The target was the tRNA threonylcarbamoyladenosine biosynthesis protein TsaE from Epsilonproteobacteria.

Target sequence: MEAPLEGLMSVAEQMKEIFPDDAVIFLRGNLAAGKTTLTKALAKVKGCSDEVTSPTFSIQQIYDNGLYHYDLYQCPNEKFMAMGLLESLEEPGWHLIEWGDEALENLLRMHGFYVAVVEITPKEGKRQYKVTTDA

Starting minibinder sequence: QDDKRREEFEYPANARDIIDRLKSALLADGPDDDDFVLVPTLILDEDDGSVRAYLELFRRRRQ

A model of the two together, with the target as the first chain:
């Protein structure tokens, strides 16, 4: 029985009902919150056939079927812009951003991107996912 | 003036029905000039894999 995986897939399936086809989705929470684990589940519900890759030193990972994963832990917003990643966000699909700050969130809203925020909070034996969307 | 409404459900794999039902209720009750903020919340029980969904509704009055 893979109860934790089955439940996480149910979480991801419910989030799919909330997100539009094209969205920038900020994943918020501390290091132990499970942001990368949620990213893998969302990739599966999006229908990505790519194998799960190890965390890398790259700032962006591109998957099939319109899934993009960003880890900005050591990427200041100035570097994000210099790398041309704002242009990457214009590609259709879900852009999942770990470690993006509020300044970037506001900047993307100002540029007309649809922004959602998922806050992940571990609570003894449970994990809470709060989803804030534009509308 | 902000209102908060919360609904609790326990679904093994049926979150769409919760969301559709709450979205329909929001549209039916929406005042003409107010904005509504819908905050879906999902809670995963890591022991048995069950998922509960809450929907919090905030109403914001226009300036």
């Amino acid at each position: 029985m893979e109860a934790p995986l089955e439940g996480l897939m149910s979480v991801a399936e419910q989030m799919k009902e909330i997100f539009p086809d094209d969205a920038v989705i900020f994943l918020r929470g501390n290091l132990a919150a499970g942001k990368t684990t949620l990213t893998k589940a969302l990739a599966k519900v999006k229908g990505c056939s790519d194998e799960v890759t190890s965390p890398t030193f790259s700032i962006q990972q591109i998957y099939d079927n319109g899934l993009y994963h960003y880890d900005l832990y050591q990427c200041p917003n100035e570097k994000f812009m210099a790398m041309g990643l704002l242009e990457s966000l214009e590609e259709p699909g879900w852009h999942l951003i770990e470690w993006g700050d509020e300044a970037l969130e506001n900047l993307l809203r100002m540029h007309g991107f649809y922004v959602a925020v998922v806050e992940i909070t571990p609570k003894e034996g449970k994990r809470q996912y709060k989803v804030t969307t534009d509308a | 003036q902000d209102d908060k409404r919360r609904e609790e459900f326990e679904y093994p794999a049926n979150a769409r029905d919760i969301i559709d039902r709450l979205k329909s209720a929001l549209l039916a009750d929406g005042p003409d000039d107010d904005d509504f903020v819908l905050v879906p919340t999902l809670i995963l029980d890591e022991d048995d894999g069950s998922v509960r969904a809450y929907l919090e509704l905030f109403r914001r009055r226009r300036q």

All structures and effects on binding described here were computed, and none was measured.

## Variant 1: position 36

Phe36 to Thr changed a residue in the binder's second strand that had no consistent contact with the target. This variant was predicted to bind worse, and the starting design remained the template. The variant could not be placed reliably on the target, so contacts could not explain the loss.

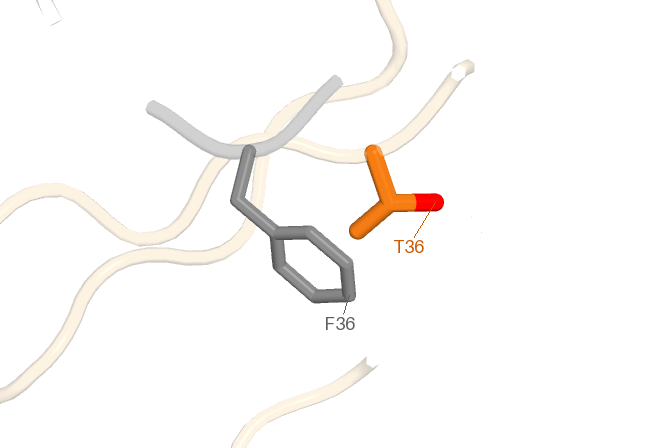
Phe36 to Thr on the template's pose, with the old side chain gray, the new one orange, and no target residue (blue in other close-ups) near enough to draw. The close-ups each come from a single predicted structure, whose polar contacts are dashed; the text follows the consensus of the predictions, so the two can differ.

## Variant 2: position 15

Ala15 to Val enlarged a side chain in the binder's first helix that rested against target Gln14. The edit had essentially no effect on predicted binding and was dropped. Valine still met Gln14. Binder Phe36 and Leu38 gained backbone hydrogen bonds to target Ala135 and Thr133, without evident benefit.

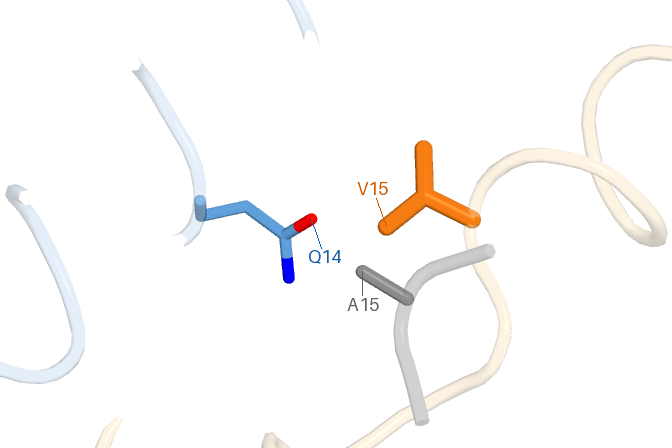
Ala15 to Val beside target Gln14, with the old binder laid onto the new pose.

## Variant 3: positions 42, 44 and 51

Leu42 to Glu and Leu44 to Ile in the second strand came with Val51 to His in the third. Leu42 had touched target Val11, Gln14, Met15 and Tyr129; Leu44, target Gly7 and the Arg127 backbone; and Val51, target Gly7 and Val11. Grafting these edits onto the template loosened its predicted grip, and they were discarded. No reliable binding pose emerged. Placing charged or polar groups against a largely nonpolar surface was a plausible cause, though no edit was isolated.

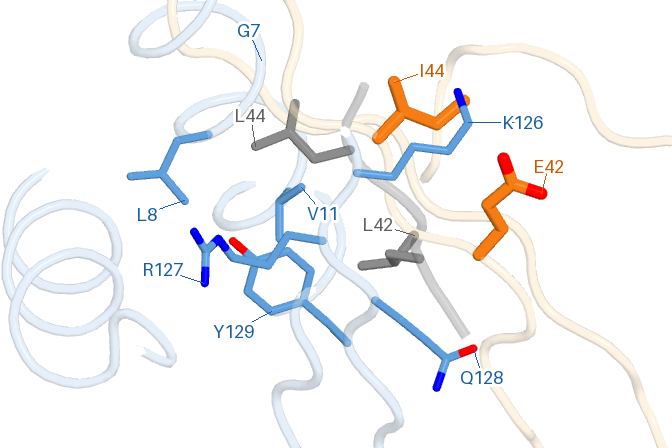
Leu42 to Glu and Leu44 to Ile on the template's pose, near target Gly7, Val11, Arg127 and Tyr129.

## Variant 4: position 40

Pro40 to Val replaced a second-strand residue that lay against target Ile18 and Val131 and hydrogen-bonded to the Val131 backbone. Predicted binding went up, and this variant became the template. Valine kept the Ile18 contact and the hydrogen bond. Binder Phe36 and Leu38 paired with the backbone of target Ala135 and Thr133, and binder Tyr11 reached target Ser10. The same additions had appeared in variant 2 without benefit, so the likelier explanation was the strand itself: valine suits an extended backbone and supplies the amide hydrogen that proline lacks.

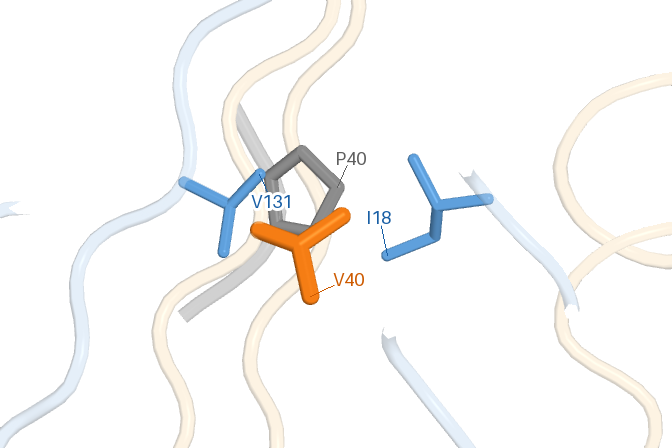
Pro40 to Val beside target Ile18 and Val131.

## Variant 5: position 42

Leu42 to Tyr put an aromatic ring where leucine had touched Val11, Gln14 and Met15 on the target's helix. Under this edit, the modelled interface became neither stronger nor weaker, and the template kept leucine. Tyrosine held those contacts and the backbone bond to target Tyr129, and also leaned on target Tyr129 and Val131. The site apparently had room for a ring.

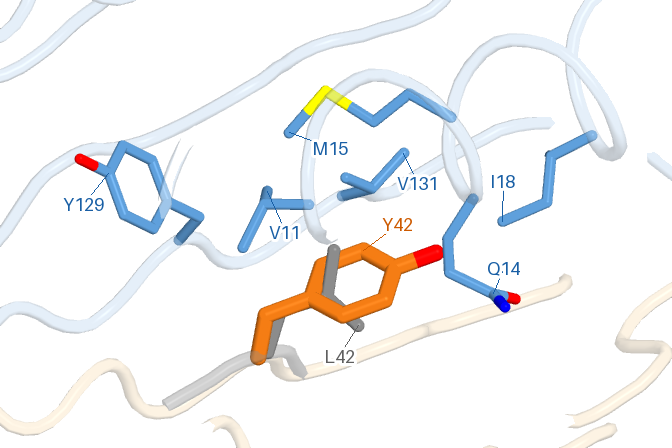
Leu42 to Tyr among target Val11, Gln14, Met15, Tyr129 and Val131.

## Variant 6: positions 14, 39 and 48

Asn14 to Lys and Asp48 to Ile altered loop residues that grazed target Glu17 and Ala3, respectively, while Val39 to His altered a strand residue lying against target Lys130 and Thr132. The variant was predicted to bind about as well as the template and was set aside. Lys14 met Glu17, His39 kept only Thr132, and Ile48 stayed peripheral. Bringing opposite charges together may have offered little at an exposed site.

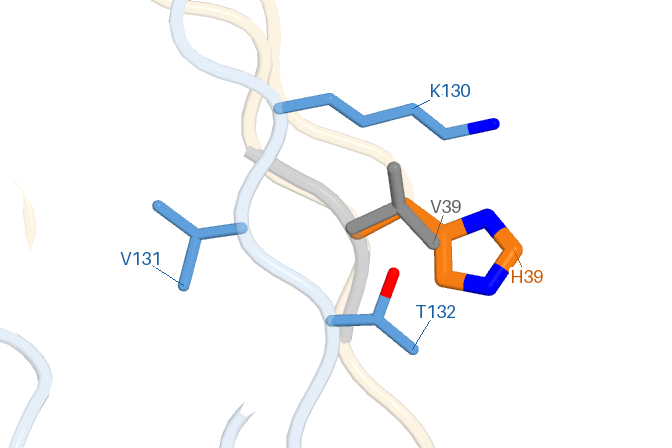
Val39 to His near target Lys130, Val131 and Thr132.

## Variant 7: positions 39 and 44

Val39 to Ser and Leu44 to Ser shortened two second-strand side chains. Val39 had contacted target Lys130 and Thr132, and Leu44 had nestled among target Gly7, Leu8 and Tyr129. The pair was unfavorable for predicted binding and was not kept. Ser39 only skimmed the target, and Ser44 retained just its backbone bond to target Arg127. Lost nonpolar packing at either or both positions probably explained the decline.

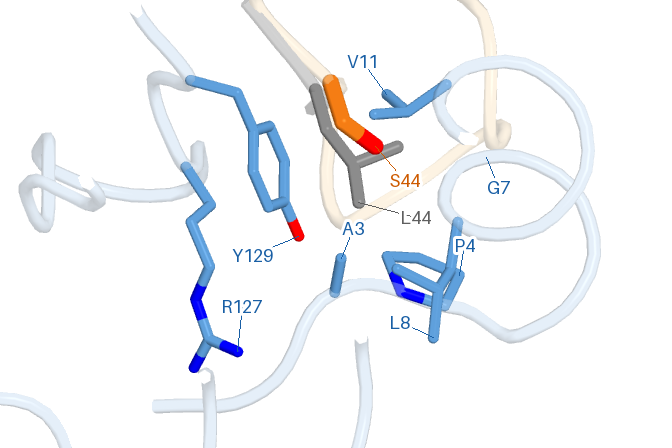
Leu44 to Ser near target Gly7, Leu8, Arg127 and Tyr129.

## Variant 8: positions 1 and 46

Gln1 to Asn changed the binder's terminus, which had no lasting target contact. Glu46 to Asp shortened a loop residue that touched target Gly125 through Arg127 and formed a salt bridge with the arginine. Adding both left the template's predicted grip unchanged, and neither was retained. Asp46 lost the bridge but kept its backbone bond to Gly125, suggesting that the charge pair was dispensable.

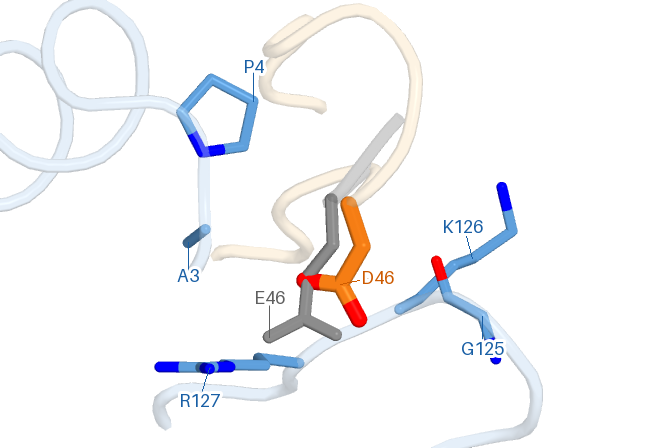
Glu46 to Asp beside target Gly125, Lys126 and Arg127.

## Variant 9: positions 14, 43 and 44

Asn14 to Glu, Ile43 to Ala and Leu44 to Ile came together. Asn14 had brushed target Glu17, Ile43 had rested on target Lys126, and Leu44 had met target Gly7, Leu8 and Tyr129. Predicted binding went down, and the template stood. Glu14 lost contact and Ala43 made only glancing ones, while Ile44 kept leucine's partners and added target Val11. Repulsion from Glu17, reduced packing at position 43 or isoleucine's different branching could each have contributed.

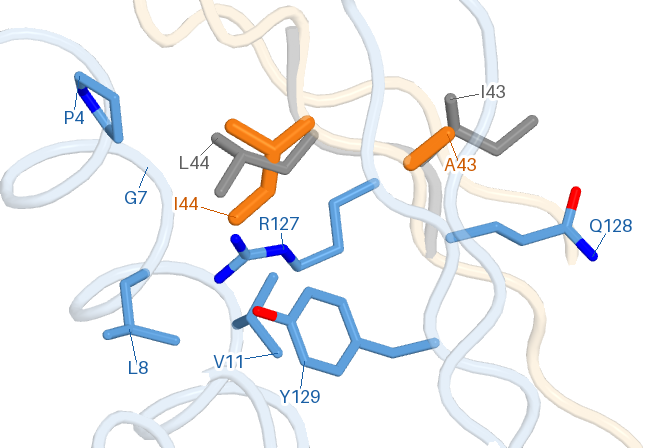
Leu44 to Ile and Ile43 to Ala near target Leu8, Val11, Arg127, Gln128 and Tyr129.

## Variant 10: positions 13 and 16

Ala13 to Lys changed a loop residue that grazed target Gln14, and Arg16 to Gln changed a helix residue hydrogen-bonded to the backbone of target Glu17. Under these edits, the interface was computed to be about as strong as before, and they were dropped. Lys13 made only faint contacts and Gln16 no stable ones, so the arginine's bond probably mattered little.

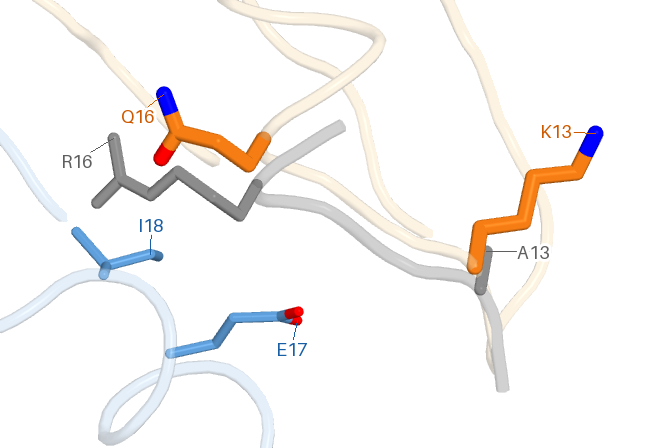
Ala13 to Lys and Arg16 to Gln near target Glu17 and Ile18.

## Variant 11: positions 11, 38 and 46

The edits were Tyr11 to Met, Leu38 to Ile and Glu46 to Gln. Tyr11, in the first strand, had touched target Ser10 and Gln14; Leu38 had paired with target Thr133; and Glu46 had bridged to target Arg127. This variant was expected to bind about the same and was not adopted. Met11 kept only Gln14, Ile38 added target Ala135, and Gln46 traded the salt bridge for contact with target Ala3. The backbone bonds at positions 38 and 46 survived, which may explain the tolerance.

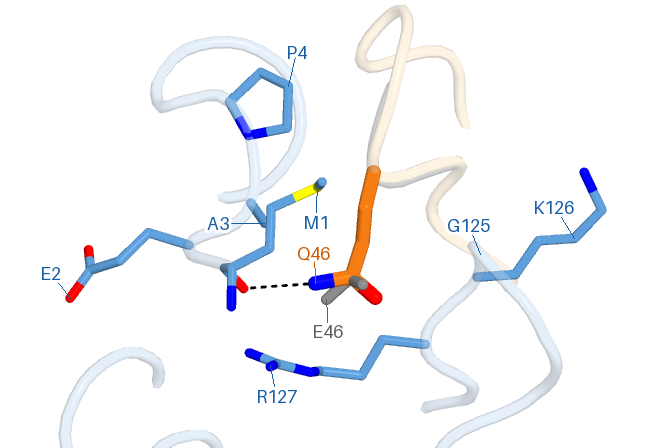
Glu46 to Gln near target Ala3, Gly125, Lys126 and Arg127.

## Variant 12: positions 38 and 44

Leu38 to Met and Leu44 to Met replaced one leucine beside target Thr133 and another against target Gly7, Leu8 and Tyr129. The pair had no appreciable effect on predicted binding, and both leucines stayed. Met44 reproduced the old contacts, while Met38 also reached target Ile18. A flexible nonpolar chain of similar size seemed an adequate substitute.

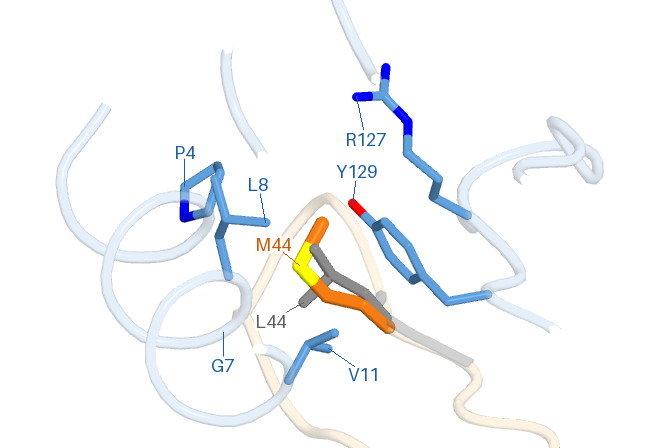
Leu44 to Met among target Gly7, Leu8, Arg127 and Tyr129.

## Variant 13: position 9

Phe9 to Ser removed a first-strand ring that lightly touched target Gln14. Grafting it onto the template left the modelled grip as it was, and the edit was not kept. Serine made no regular contact, and binder Val39 and Leu44 lost touch with target Thr132 and Leu8, respectively. The ring apparently contributed little to the interface.

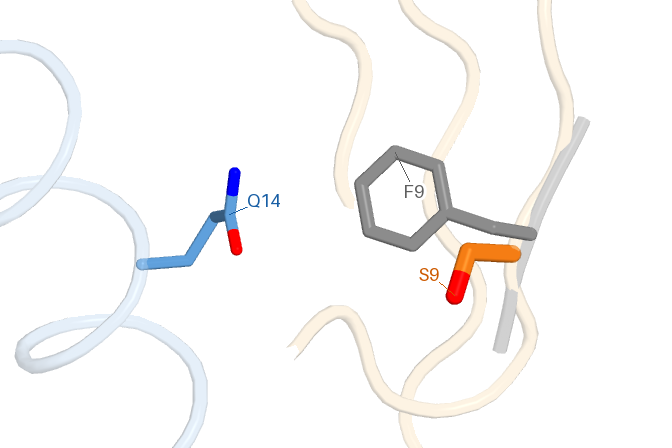
Phe9 to Ser near target Gln14.

## Variant 14: positions 9, 44 and 46

Phe9 to Trp, Leu44 to Phe and Glu46 to Leu were combined. Phe9 had skimmed target Gln14, Leu44 had met target Gly7, Leu8 and Tyr129, and Glu46 had bridged to target Arg127. Predicted binding stayed put, as did the template. Trp9 settled against Gln14, Phe44 contacted target Ala3, Gly7 and Val11, and Leu46 kept its backbone bond without the bridge. The new nonpolar contacts may have made up for those lost.

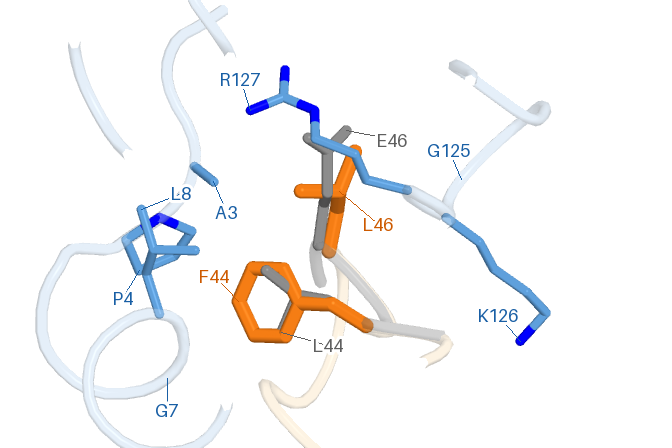
Leu44 to Phe and Glu46 to Leu near target Ala3, Gly7, Gly125 and Arg127.

## Variant 15: positions 36, 39 and 44

Phe36 to Leu, Val39 to Trp and Leu44 to Glu all fell in the second strand. Phe36 had paired with target Ala135, Val39 had touched target Lys130 and Thr132, and Leu44 had met target Gly7, Leu8 and Tyr129. Under these edits, the predicted interface became weaker, and they were discarded. Leu36 and Trp39 kept their partners. Glu44 exchanged packing against Leu8 and Tyr129 for hydrogen bonds and formed a salt bridge with target Arg127. Partly burying a charge may have cost more than those bonds returned, although the other edits could not be excluded.

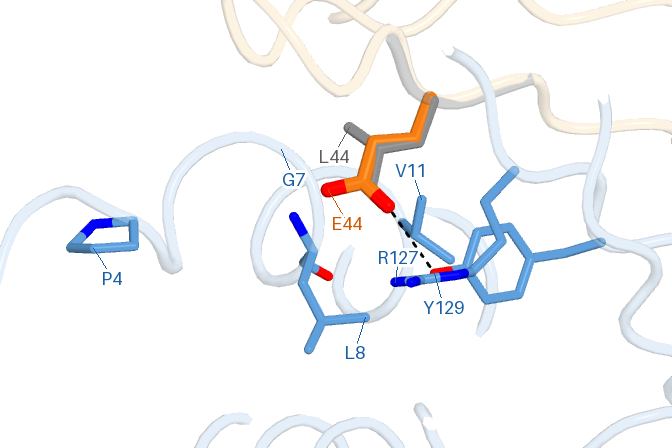
Leu44 to Glu among target Gly7, Leu8, Arg127 and Tyr129.

## Variant 16: positions 11, 15 and 42

Tyr11 to Ile, Ala15 to Val and Leu42 to Tyr all faced the target's helix. There, binder Tyr11 had touched Ser10 and Gln14, binder Ala15 had grazed Gln14 and Glu17, and binder Leu42 had met Val11, Gln14 and Met15. This variant was predicted to bind far better and became the template.

Ile11 kept the same partners, Val15 reached target Ile18, and Tyr42 lay against target Val11 and Gln14 with its backbone bond to target Tyr129 intact. Ala15 to Val had been neutral in the starting design, as had Leu42 to Tyr in the preceding template, and Tyr11 to Ile was never tested alone. The gain could therefore have come from the isoleucine or from the side chains fitting together around Gln14. The modest contact changes did not explain its size.

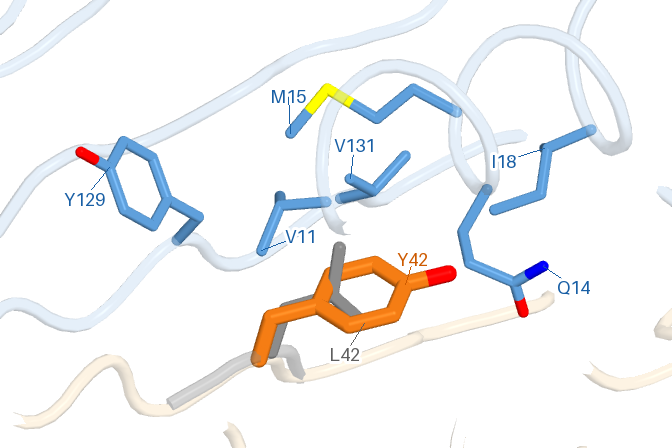
Leu42 to Tyr near target Val11, Gln14, Ile18 and Tyr129.

## Variant 17: positions 4 and 41

Lys4 to Val changed a first-strand residue with no consistent target contact, and Thr41 to Glu changed a second-strand residue resting on target Gln128. The pair was favorable for predicted binding and was carried into the template. Val4 remained out of contact, while Glu41 lay against target Lys130. Binder Tyr42 gained a hydrogen bond to target Gln14, and binder Leu38 replaced binder Val40 against target Ile18. An acid near Lys130 plausibly helped, but no salt bridge appeared and neither edit was tested separately.

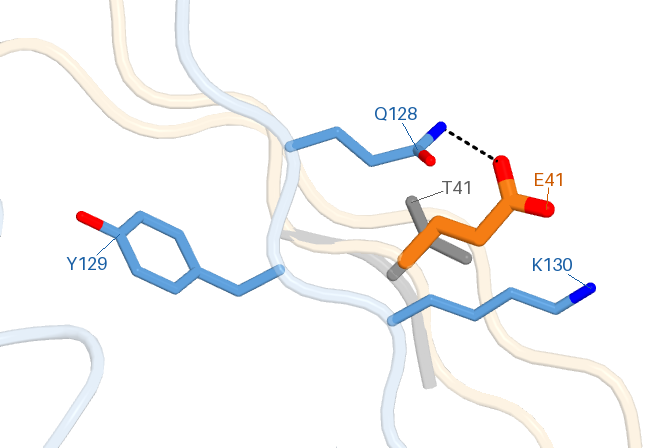
Thr41 to Glu beside target Gln128, Tyr129 and Lys130.

## Variant 18: position 37

Val37 to Gly removed a second-strand side chain that brushed target Thr132 and Thr133. This edit left the template's predicted grip about the same, and valine was retained. Glycine made similarly faint contacts with target Thr133 and Ala135, suggesting that the interface depended little on this side chain.

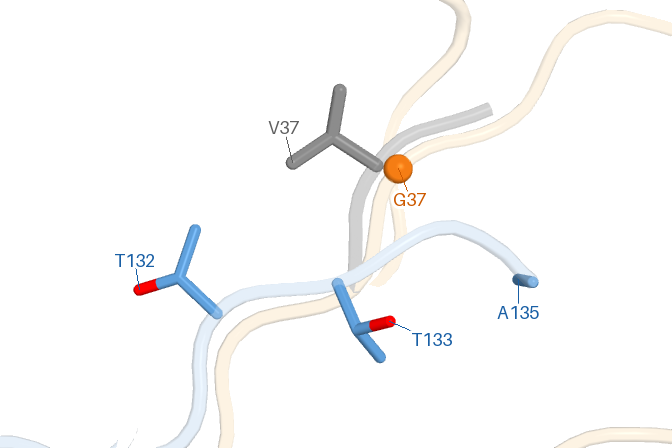
Val37 to Gly near target Thr132, Thr133 and Ala135.

## Variant 19: positions 39 and 43

Val39 to Ile and Ile43 to Asp changed strand residues touching target Lys130 and target Lys126 and Gln128, respectively. Computed binding held steady, and the edits were not adopted. Ile39 stayed against Lys130 and Asp43 hydrogen-bonded to Gln128, while binder Asp45 lost its salt bridge with Lys126. The gains and losses may have cancelled.

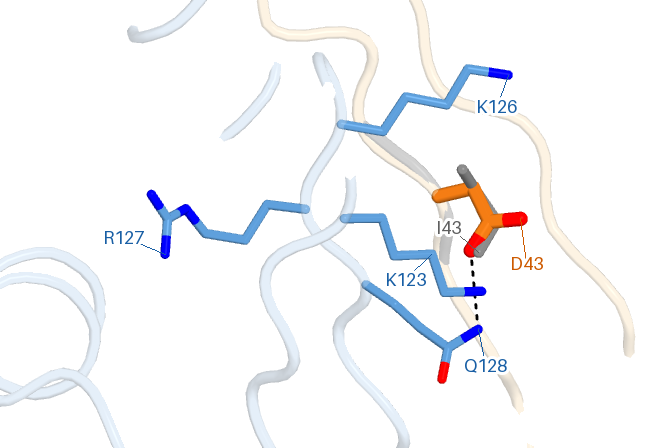
Ile43 to Asp near target Lys123, Lys126, Arg127 and Gln128.

## The final design and what the target favored

The best design was variant 17, predicted to bind far better than the start. It carried Lys4 to Val, Tyr11 to Ile, Ala15 to Val, Pro40 to Val, Thr41 to Glu and Leu42 to Tyr.

Final sequence: QDDVRREEFEIPANVRDIIDRLKSALLADGPDDDDFVLVVEYILDEDDGSVRAYLELFRRRRQ

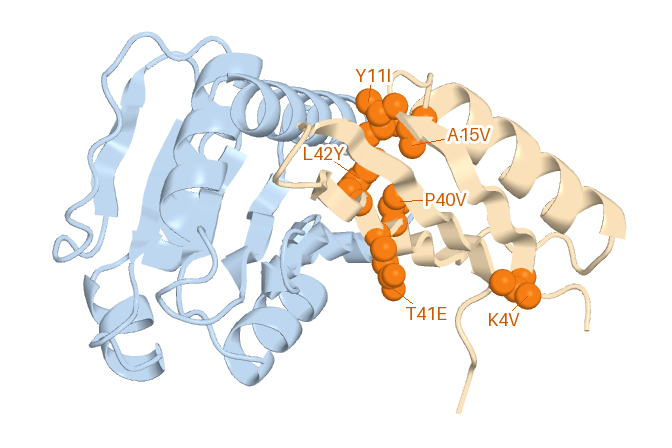
The final complex, with the target pale blue, the binder pale orange and side chains that differ from the start as orange spheres.

The predictions favored a binder strand paired along the target's last strand, with backbone hydrogen bonds from binder positions 36, 38, 40, 42, 44 and 46 to target Ala135, Thr133, Val131, Tyr129, Arg127 and Gly125, respectively. Valine in place of proline at 40 was the only gain traced to a single edit.

Against the target's helix, they favored largely nonpolar binder side chains: Ile11, Val15 and Tyr42 as a set around target Val11, Gln14 and Ile18, and leucine at 44 beside target Gly7 and Leu8, with methionine or phenylalanine tolerated there. Binder Glu41 near target Lys130 was favored in company with binder Val4. Binder positions 9, 37, 38 and 46 accepted substitutions, and the salt bridge from 46 appeared optional.

The predictions argued against threonine at binder position 36. Less certainly, because the edits came in groups, they also argued against serine, glutamate or isoleucine at 44, glutamate at 42 and histidine at 51. Added contacts alone were a poor guide to stronger predicted binding.